# Variants of a minibinder against a GNAT family acetyltransferase

The binder covers a helical stretch of a GNAT family acetyltransferase and several neighbouring loops. This surface is largely polar, with an isoleucine and a tyrosine among its charged and amide side chains. All structures and outcomes here are computed, and none is measured.

Target sequence: MKIRRANKDDIDGLNILLYQVHGVHVNGRPDIFKKGEKKFSDKELKELLKDDTKPIFVATDENNNILGHCFCVFREVKNDKSLCDRKVLYIDDLCVDKNIRNSGIGKKLYEYVLNFAKENNFNSVTLEVWNFNGSALKFYEKIGFLPLKTLMEKQI

Starting binder, 86 residues: GLSPEEELEYENEQILLEAIIASINRKIALLPEVKEEYAEAIRAGASPEEIEEARERVDRTKGQIVLYKRLARNAAARIADYERRR

Computed backbone of the complex, before any changes:
Amino acid sequence: MKIRRANKDDIDGLNILLYQVHGVHVNGRPDIFKKGEKKFSDKELKELLKDDTKPIFVATDENNNILGHCFCVFREVKNDKSLCDRKVLYIDDLCVDKNIRNSGIGKKLYEYVLNFAKENNFNSVTLEVWNFNGSALKFYEKIGFLPLKTLMEKQI
Amino acid sequence: GLSPEEELEYENEQILLEAIIASINRKIALLPEVKEEYAEAIRAGASPEEIEEARERVDRTKGQIVLYKRLARNAAARIADYERRR
Repeated sequence: MKIRRANKDDIDGLNILLYQVHGVHVNGRPDIFKKGEKKFSDKELKELLKDDTKPIFVATDENNNILGHCFCVFREVKNDKSLCDRKVLYIDDLCVDKNIRNSGIGKKLYEYVLNFAKENNFNSVTLEVWNFNGSALKFYEKIGFLPLKTLMEKQI
Repeated sequence: GLSPEEELEYENEQILLEAIIASINRKIALLPEVKEEYAEAIRAGASPEEIEEARERVDRTKGQIVLYKRLARNAAARIADYERRR
């Protein structure tokens, strides 16, 4: 297994994982998430692949099959009136193929991204998890993430 | 019958299978193109490194077709199970 930046040849593998994670979200909140979609169109993926401030990392096997992905976004607070300057690496999506049995891929992919964040002088790594995704919540808590803020909803 | 959660899972599997089949078809269509690139690298006397890269692209494309066909079979089996229970 190796971890690297994604390229255009990875789009089919990325799409398989994007459909998988979107399915989890549809199952959790079908009133929010449209059936039959994925988070990024093929056009949007091609644009992200060119954007060094939104790197996509992939874990691959020896045949370059996509085992997992991590979509990242650079976020920076600079010269804000009320907030200290800081650089944050936001994990937009971290996913491992549900059909692949190699355990530990998610942790290894995260560790690679954490090292990337350290090498590029980021102050922290942040993410958002939908509360209905209990396995993701447990995974991130186990590797040391703590709640930063809470978005609350009252349905009417 | 299927529970509401199982209906969503059934629909998710159908969407996934469609995406896998589309990927298989793209890779099958790609295969003669990468084979020709390899043949052309040899005919043109490209560097050993360029020839090996072209060969590797052929092998990777073949391996991806094999994997995606397995994934399609797995998704189809789960869809069939849901359909028996609907």

Binder helix 1 runs past target D12, I16, Y19 and N27, while helix 2 reaches the loops carrying target N63 to N65 and N99. Residues belong to the binder unless marked as the target's. Each candidate is made from, and compared with, the best design so far.

## 1. E11Q

The binder with E11Q is predicted to match the starting design. In helix 1, E11 lies against target K35 and forms a salt bridge with it. Glutamine offers a hydrogen bond instead, which may compensate for the lost charge. E11 is retained.

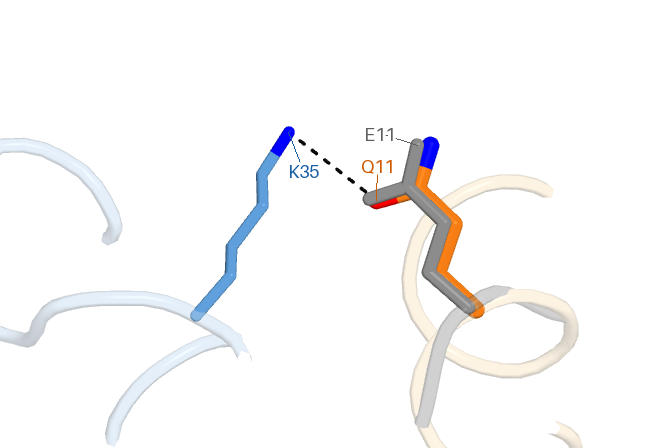
E11Q beside target K35, with the old side chain in gray, the new one in orange and the target in blue. Only one of the repeated predictions is pictured each time, with dashes for its possible hydrogen bonds; the text follows the consensus of the predictions, so the two can differ.

## 2. L67N

Following L67N, predicted binding is greatly enhanced. Both side chains rest against target N65 from helix 2, and elsewhere K27 loses its salt bridge to target D12. These contacts do not explain the gain. The swap is carried forward.

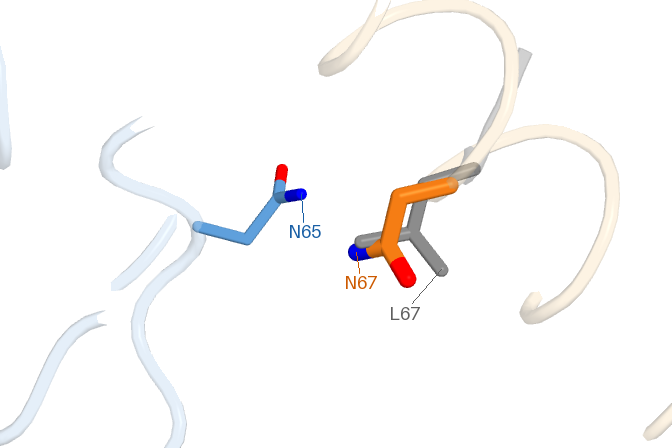
L67N beside target N65.

## 3. I15M/A19F

I15M/A19F weakens predicted affinity. In helix 1, position 15 keeps target G36 but exchanges target Y19 for K35. F19 extends beyond alanine's contact with target Y19 to target N15 and I16, while L16 loses target Q20. The added bulk may disturb the fit, though neither swap is isolated. Both are dropped.

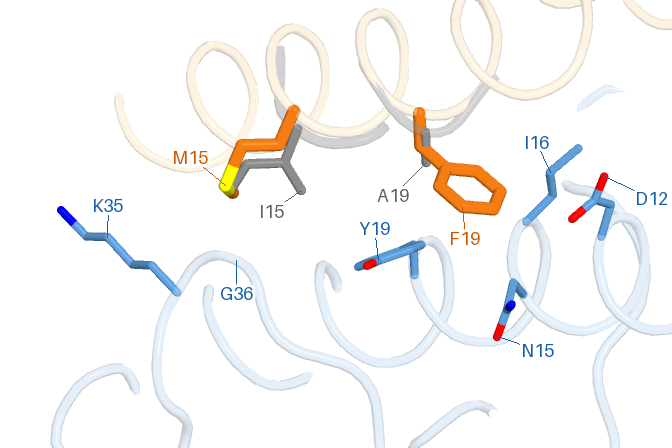
I15M/A19F with target D12, N15, I16, Y19, K35 and G36.

## 4. E5Y/E11M/R70A

The E5Y/E11M/R70A variant is expected to leave the binder about as able to bind. Y5 and the unchanged E9 settle against target N27, while M11 replaces the salt bridge to target K35 with simple packing. A70 gives up only a marginal contact with target N99. Gains and losses may cancel, and no swap is kept.

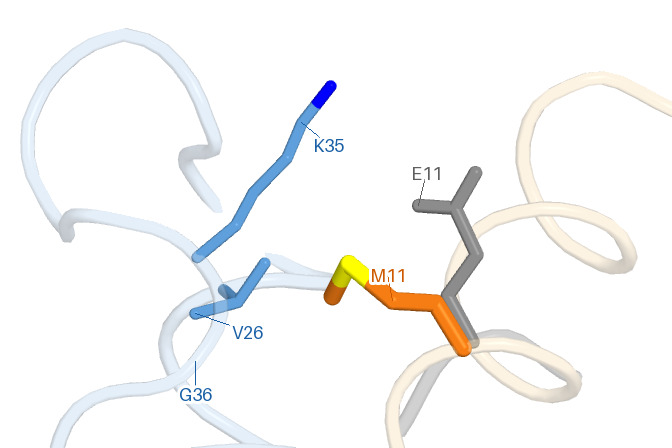
E11M with target V26, K35 and G36.

## 5. S23A/R26H/D59K

Set against the best design so far, S23A/R26H/D59K shows superior modelled binding. In helix 1, A23 sits against target D12 as serine does, and H26 replaces arginine's salt bridge to that residue with a hydrogen bond and packing. Position 59 only grazes target N63 either way.

K27 regains its salt bridge to target D12, and Q64 gains a hydrogen bond to the backbone of target N64. Smaller neighbours may help K27 reach the aspartate, but no single swap can be credited. All three are carried forward.

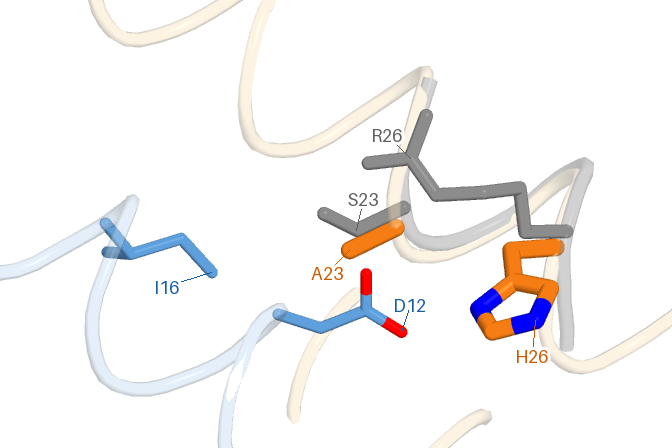
S23A/R26H with target D12 and I16.

## 6. R60M

R60M appears to have little effect on predicted binding. In helix 2, arginine contacts target N63 and N64, whereas methionine reaches only the former. L71 meanwhile gains contact with target N99. The charge at position 60 seems dispensable, but the swap is not adopted.

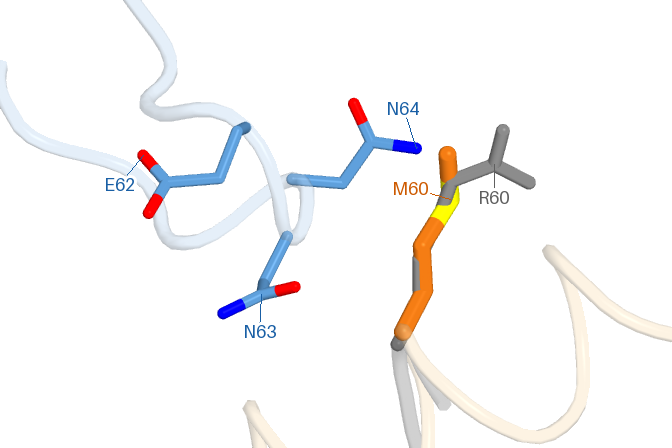
R60M with target E62, N63 and N64.

## 7. E9H/K27R

The binder with E9H/K27R is computed to roughly match the best design so far. H9 turns a glancing contact with target N27 into a hydrogen bond, R27 preserves the salt bridge to target D12, and L71 gains target N99. Either basic side chain seems able to pair with the aspartate. Neither swap is kept.

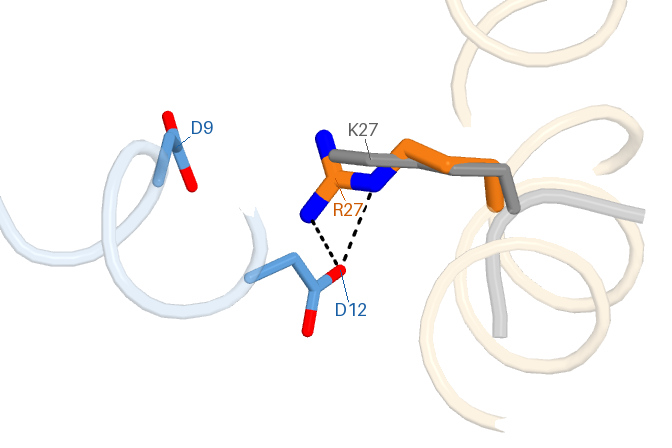
K27R with target D9 and D12.

## 8. N67Y/N74D

Following N67Y/N74D, predicted binding is essentially unaltered. By this stage N67 both touches target N65 and hydrogen bonds to it, and tyrosine keeps only the packing. Position 74 has no lasting target contact in either form. The ring may make up for the lost bond, or the bond may matter little. Both swaps are set aside.

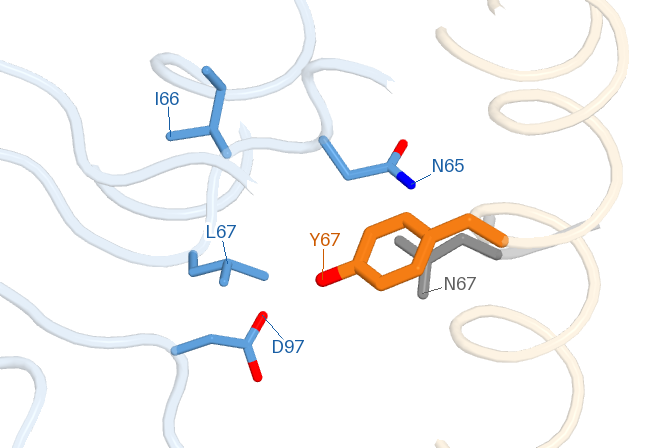
N67Y with target N65, I66, L67 and D97.

## 9. E11Q/L16Y/Q64H

E11Q/L16Y/Q64H lowers computed affinity. Q11 loses the salt bridge to target K35. Y16 keeps target I16 but trades contact with target Q20 for a hydrogen bond to target N99. H64 retains glutamine's backbone hydrogen bond to target N64 and loses the one to target N63.

Although K27 gains contacts, L8 loses target P30, R60 loses target N63, and R57 approaches the like-charged target K8. E11Q alone is neutral in the starting design, which suggests that the other swaps are responsible. The candidate is discarded.

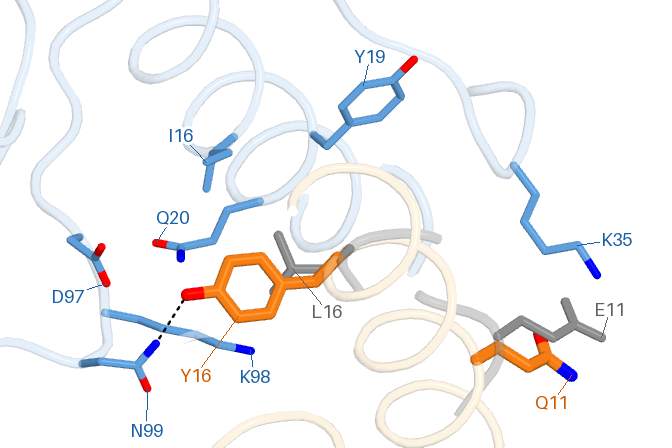
E11Q/L16Y with target I16, Y19, Q20, K35, D97, K98 and N99.

## 10. Q64L/N74L

The Q64L/N74L variant is predicted to leave the binder better able to bind. L64 gives up hydrogen bonds to the backbone of target N63 and N64 and lies against target N65. L74 reaches target N99, where asparagine makes no sustained contact. K27 also adds packing with target D12 and a hydrogen bond to the backbone of target D9.

Nonpolar side chains on helix 2 may thus fit well even against polar loops, although their separate contributions are unknown. Both swaps are carried forward.

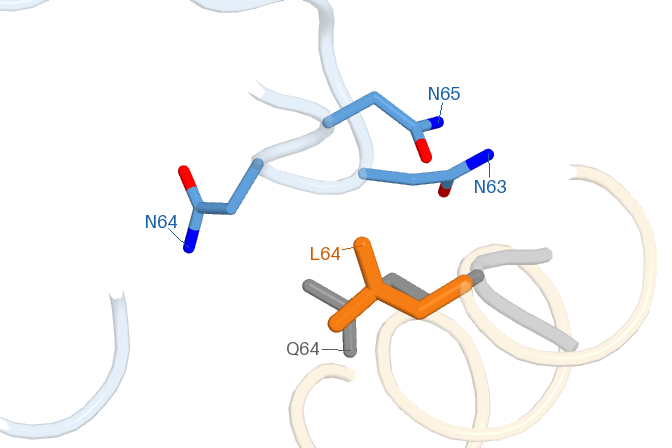
Q64L with target N63, N64 and N65.

## 11. R60S

Compared with the best design so far, R60S gives nearly indistinguishable modelled binding. Serine touches target N63 just as arginine does. Together with R60M, this suggests that position 60 needs neither length nor charge. R60 stays.

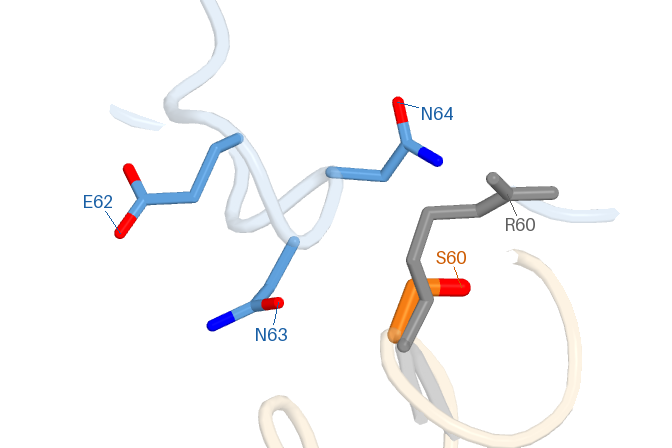
R60S with target E62, N63 and N64.

## 12. A23K

A23K appears to impair predicted binding severely. Alanine sits directly against target D12, but the lysine variant cannot be placed reliably on the target, so its contacts are unknown. Since serine and alanine both fit, lysine is probably too large despite its complementary charge. The swap is rejected.

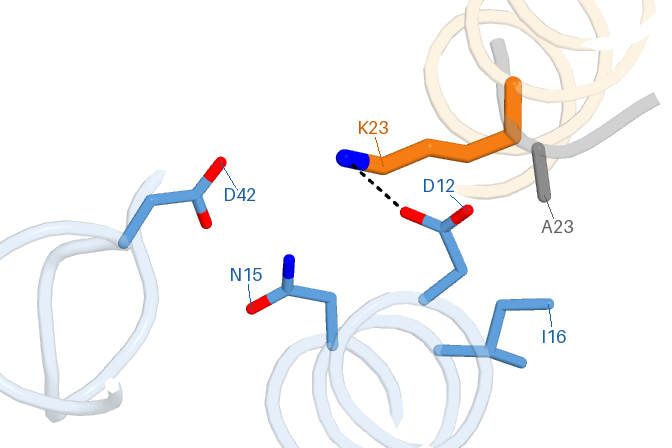
A23K with target D12, N15, I16 and D42.

## 13. E13Q/H26K/Y68N

The binder with E13Q/H26K/Y68N is predicted to fall far short of the best design so far. Q13 loses the salt bridge to target K98. Tyrosine at position 68 covers target D12 and I16, whereas asparagine merely brushes target I16 and N65.

K26 forms a salt bridge to target D12 in place of histidine's hydrogen bond, while K27 loses its packing there and its bond to target D9. The missing ring and the lost charge pair at position 13 are both plausible causes. No swap is kept.

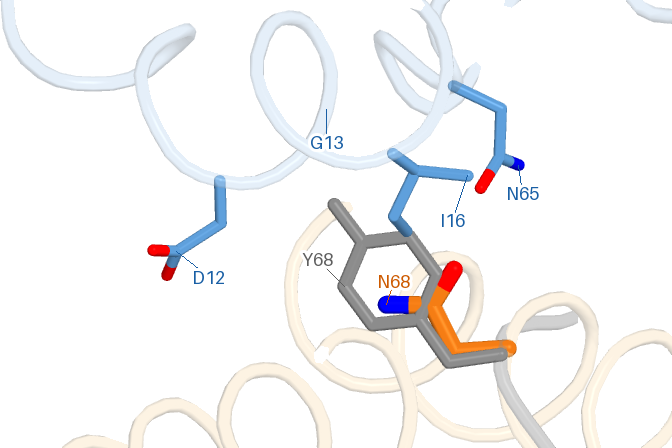
Y68N with target D12, G13, I16 and N65.

## 14. I15E/A41L/N67F

Following I15E/A41L/N67F, computed binding is sharply reduced. E15 keeps target G36 but loses target Y19, whose ring probably suits a nonpolar partner better. F67 touches target N65 without asparagine's hydrogen bond, and position 41 remains off the interface. The earlier tolerance of tyrosine at position 67 points toward I15E, without isolating it. All three are dropped.

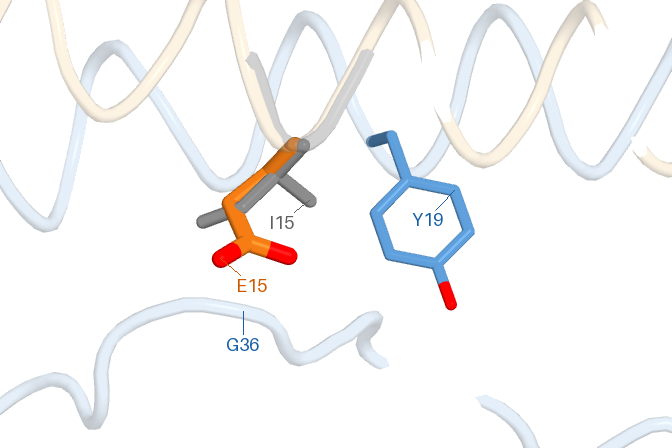
I15E with target Y19 and G36.

## 15. L8E/L64T

L8E/L64T greatly weakens predicted affinity. E8 gives up leucine's packing with target N27 and P30 for a salt bridge to target K35. T64 replaces packing with a hydrogen bond to target N65, while N67 loses its own bond to that residue. The new polar contacts apparently cannot make up for the two leucines, which are retained.

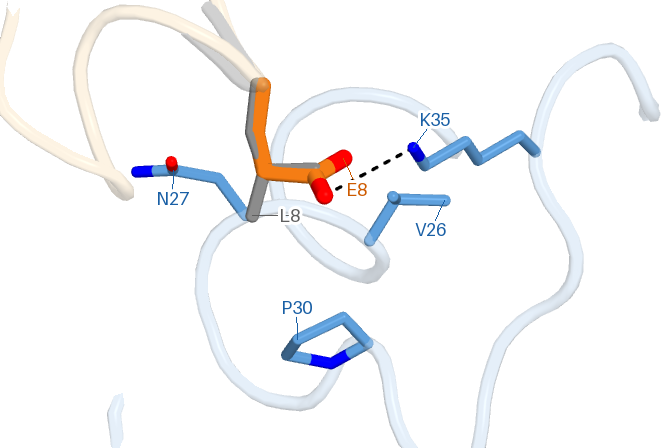
L8E with target V26, N27, P30 and K35.

## 16. N12D/H26Y/L71M

The N12D/H26Y/L71M variant is expected to leave the binder much less able to bind. Aspartate at binder position 12 lacks asparagine's amide donor and loses the hydrogen bond to the backbone of target G23, bonding to target N27 instead. Y26 touches target D12 without histidine's hydrogen bond, although Y68 gains one there.

M71 makes firmer contact with target I16, but L16 loses that residue, L8 loses target P30, and L74 loses target N99. Such scattered losses suggest a shifted interface that cannot be assigned to one swap. The candidate is discarded.

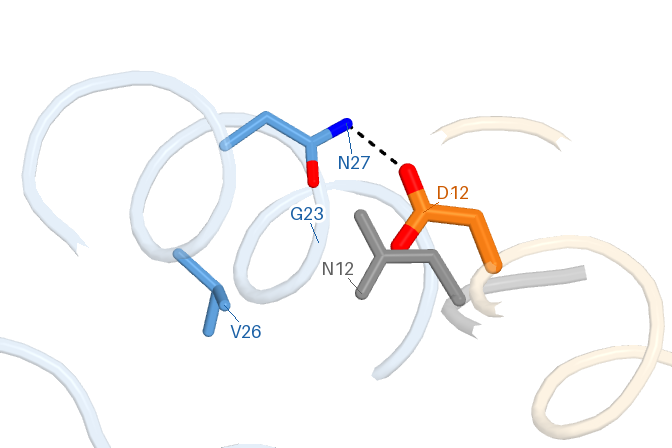
N12D with target G23, V26 and N27.

## The best design overall

Candidate 10 is the best design, with predicted binding far better than that of the start. It carries S23A/R26H/D59K/Q64L/L67N/N74L, and its interface is modelled with confidence.

Final sequence: GLSPEEELEYENEQILLEAIIAAINHKIALLPEVKEEYAEAIRAGASPEEIEEARERVKRTKGLIVNYKRLARLAAARIADYERRR

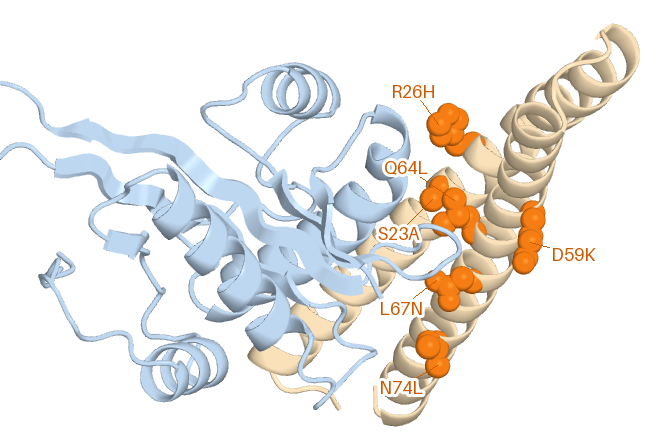
The final complex, with the target in pale blue, the binder in pale orange and side chains that differ from the start as orange spheres.

## What the target wants from a binder

On helix 1, the predictions favor a nonpolar face: L8 against target N27 and P30, I15 and A19 against target Y19, and L16 and I20 against target I16. They also favor a small side chain at position 23, with H26 and a basic residue at position 27 engaging target D12. The best design keeps the N12 amide at the backbone of target G23 and the E13 acid beside target K98, though neither is tested alone.

On helix 2, the predictions favor the Y68 ring over target D12 and I16, and leucines at positions 64 and 74 against target N65 and N99. Asparagine is strongly preferred to leucine at position 67, although tyrosine seems tolerated. Binder positions 11 and 60 are more permissive.

The clearest swap to avoid is lysine at position 23. Combined swaps also argue against acids at positions 8, 12 and 15, large rings at 16 and 19, and loss of the ring at 68. In these models, a new salt bridge is a poor trade for established packing.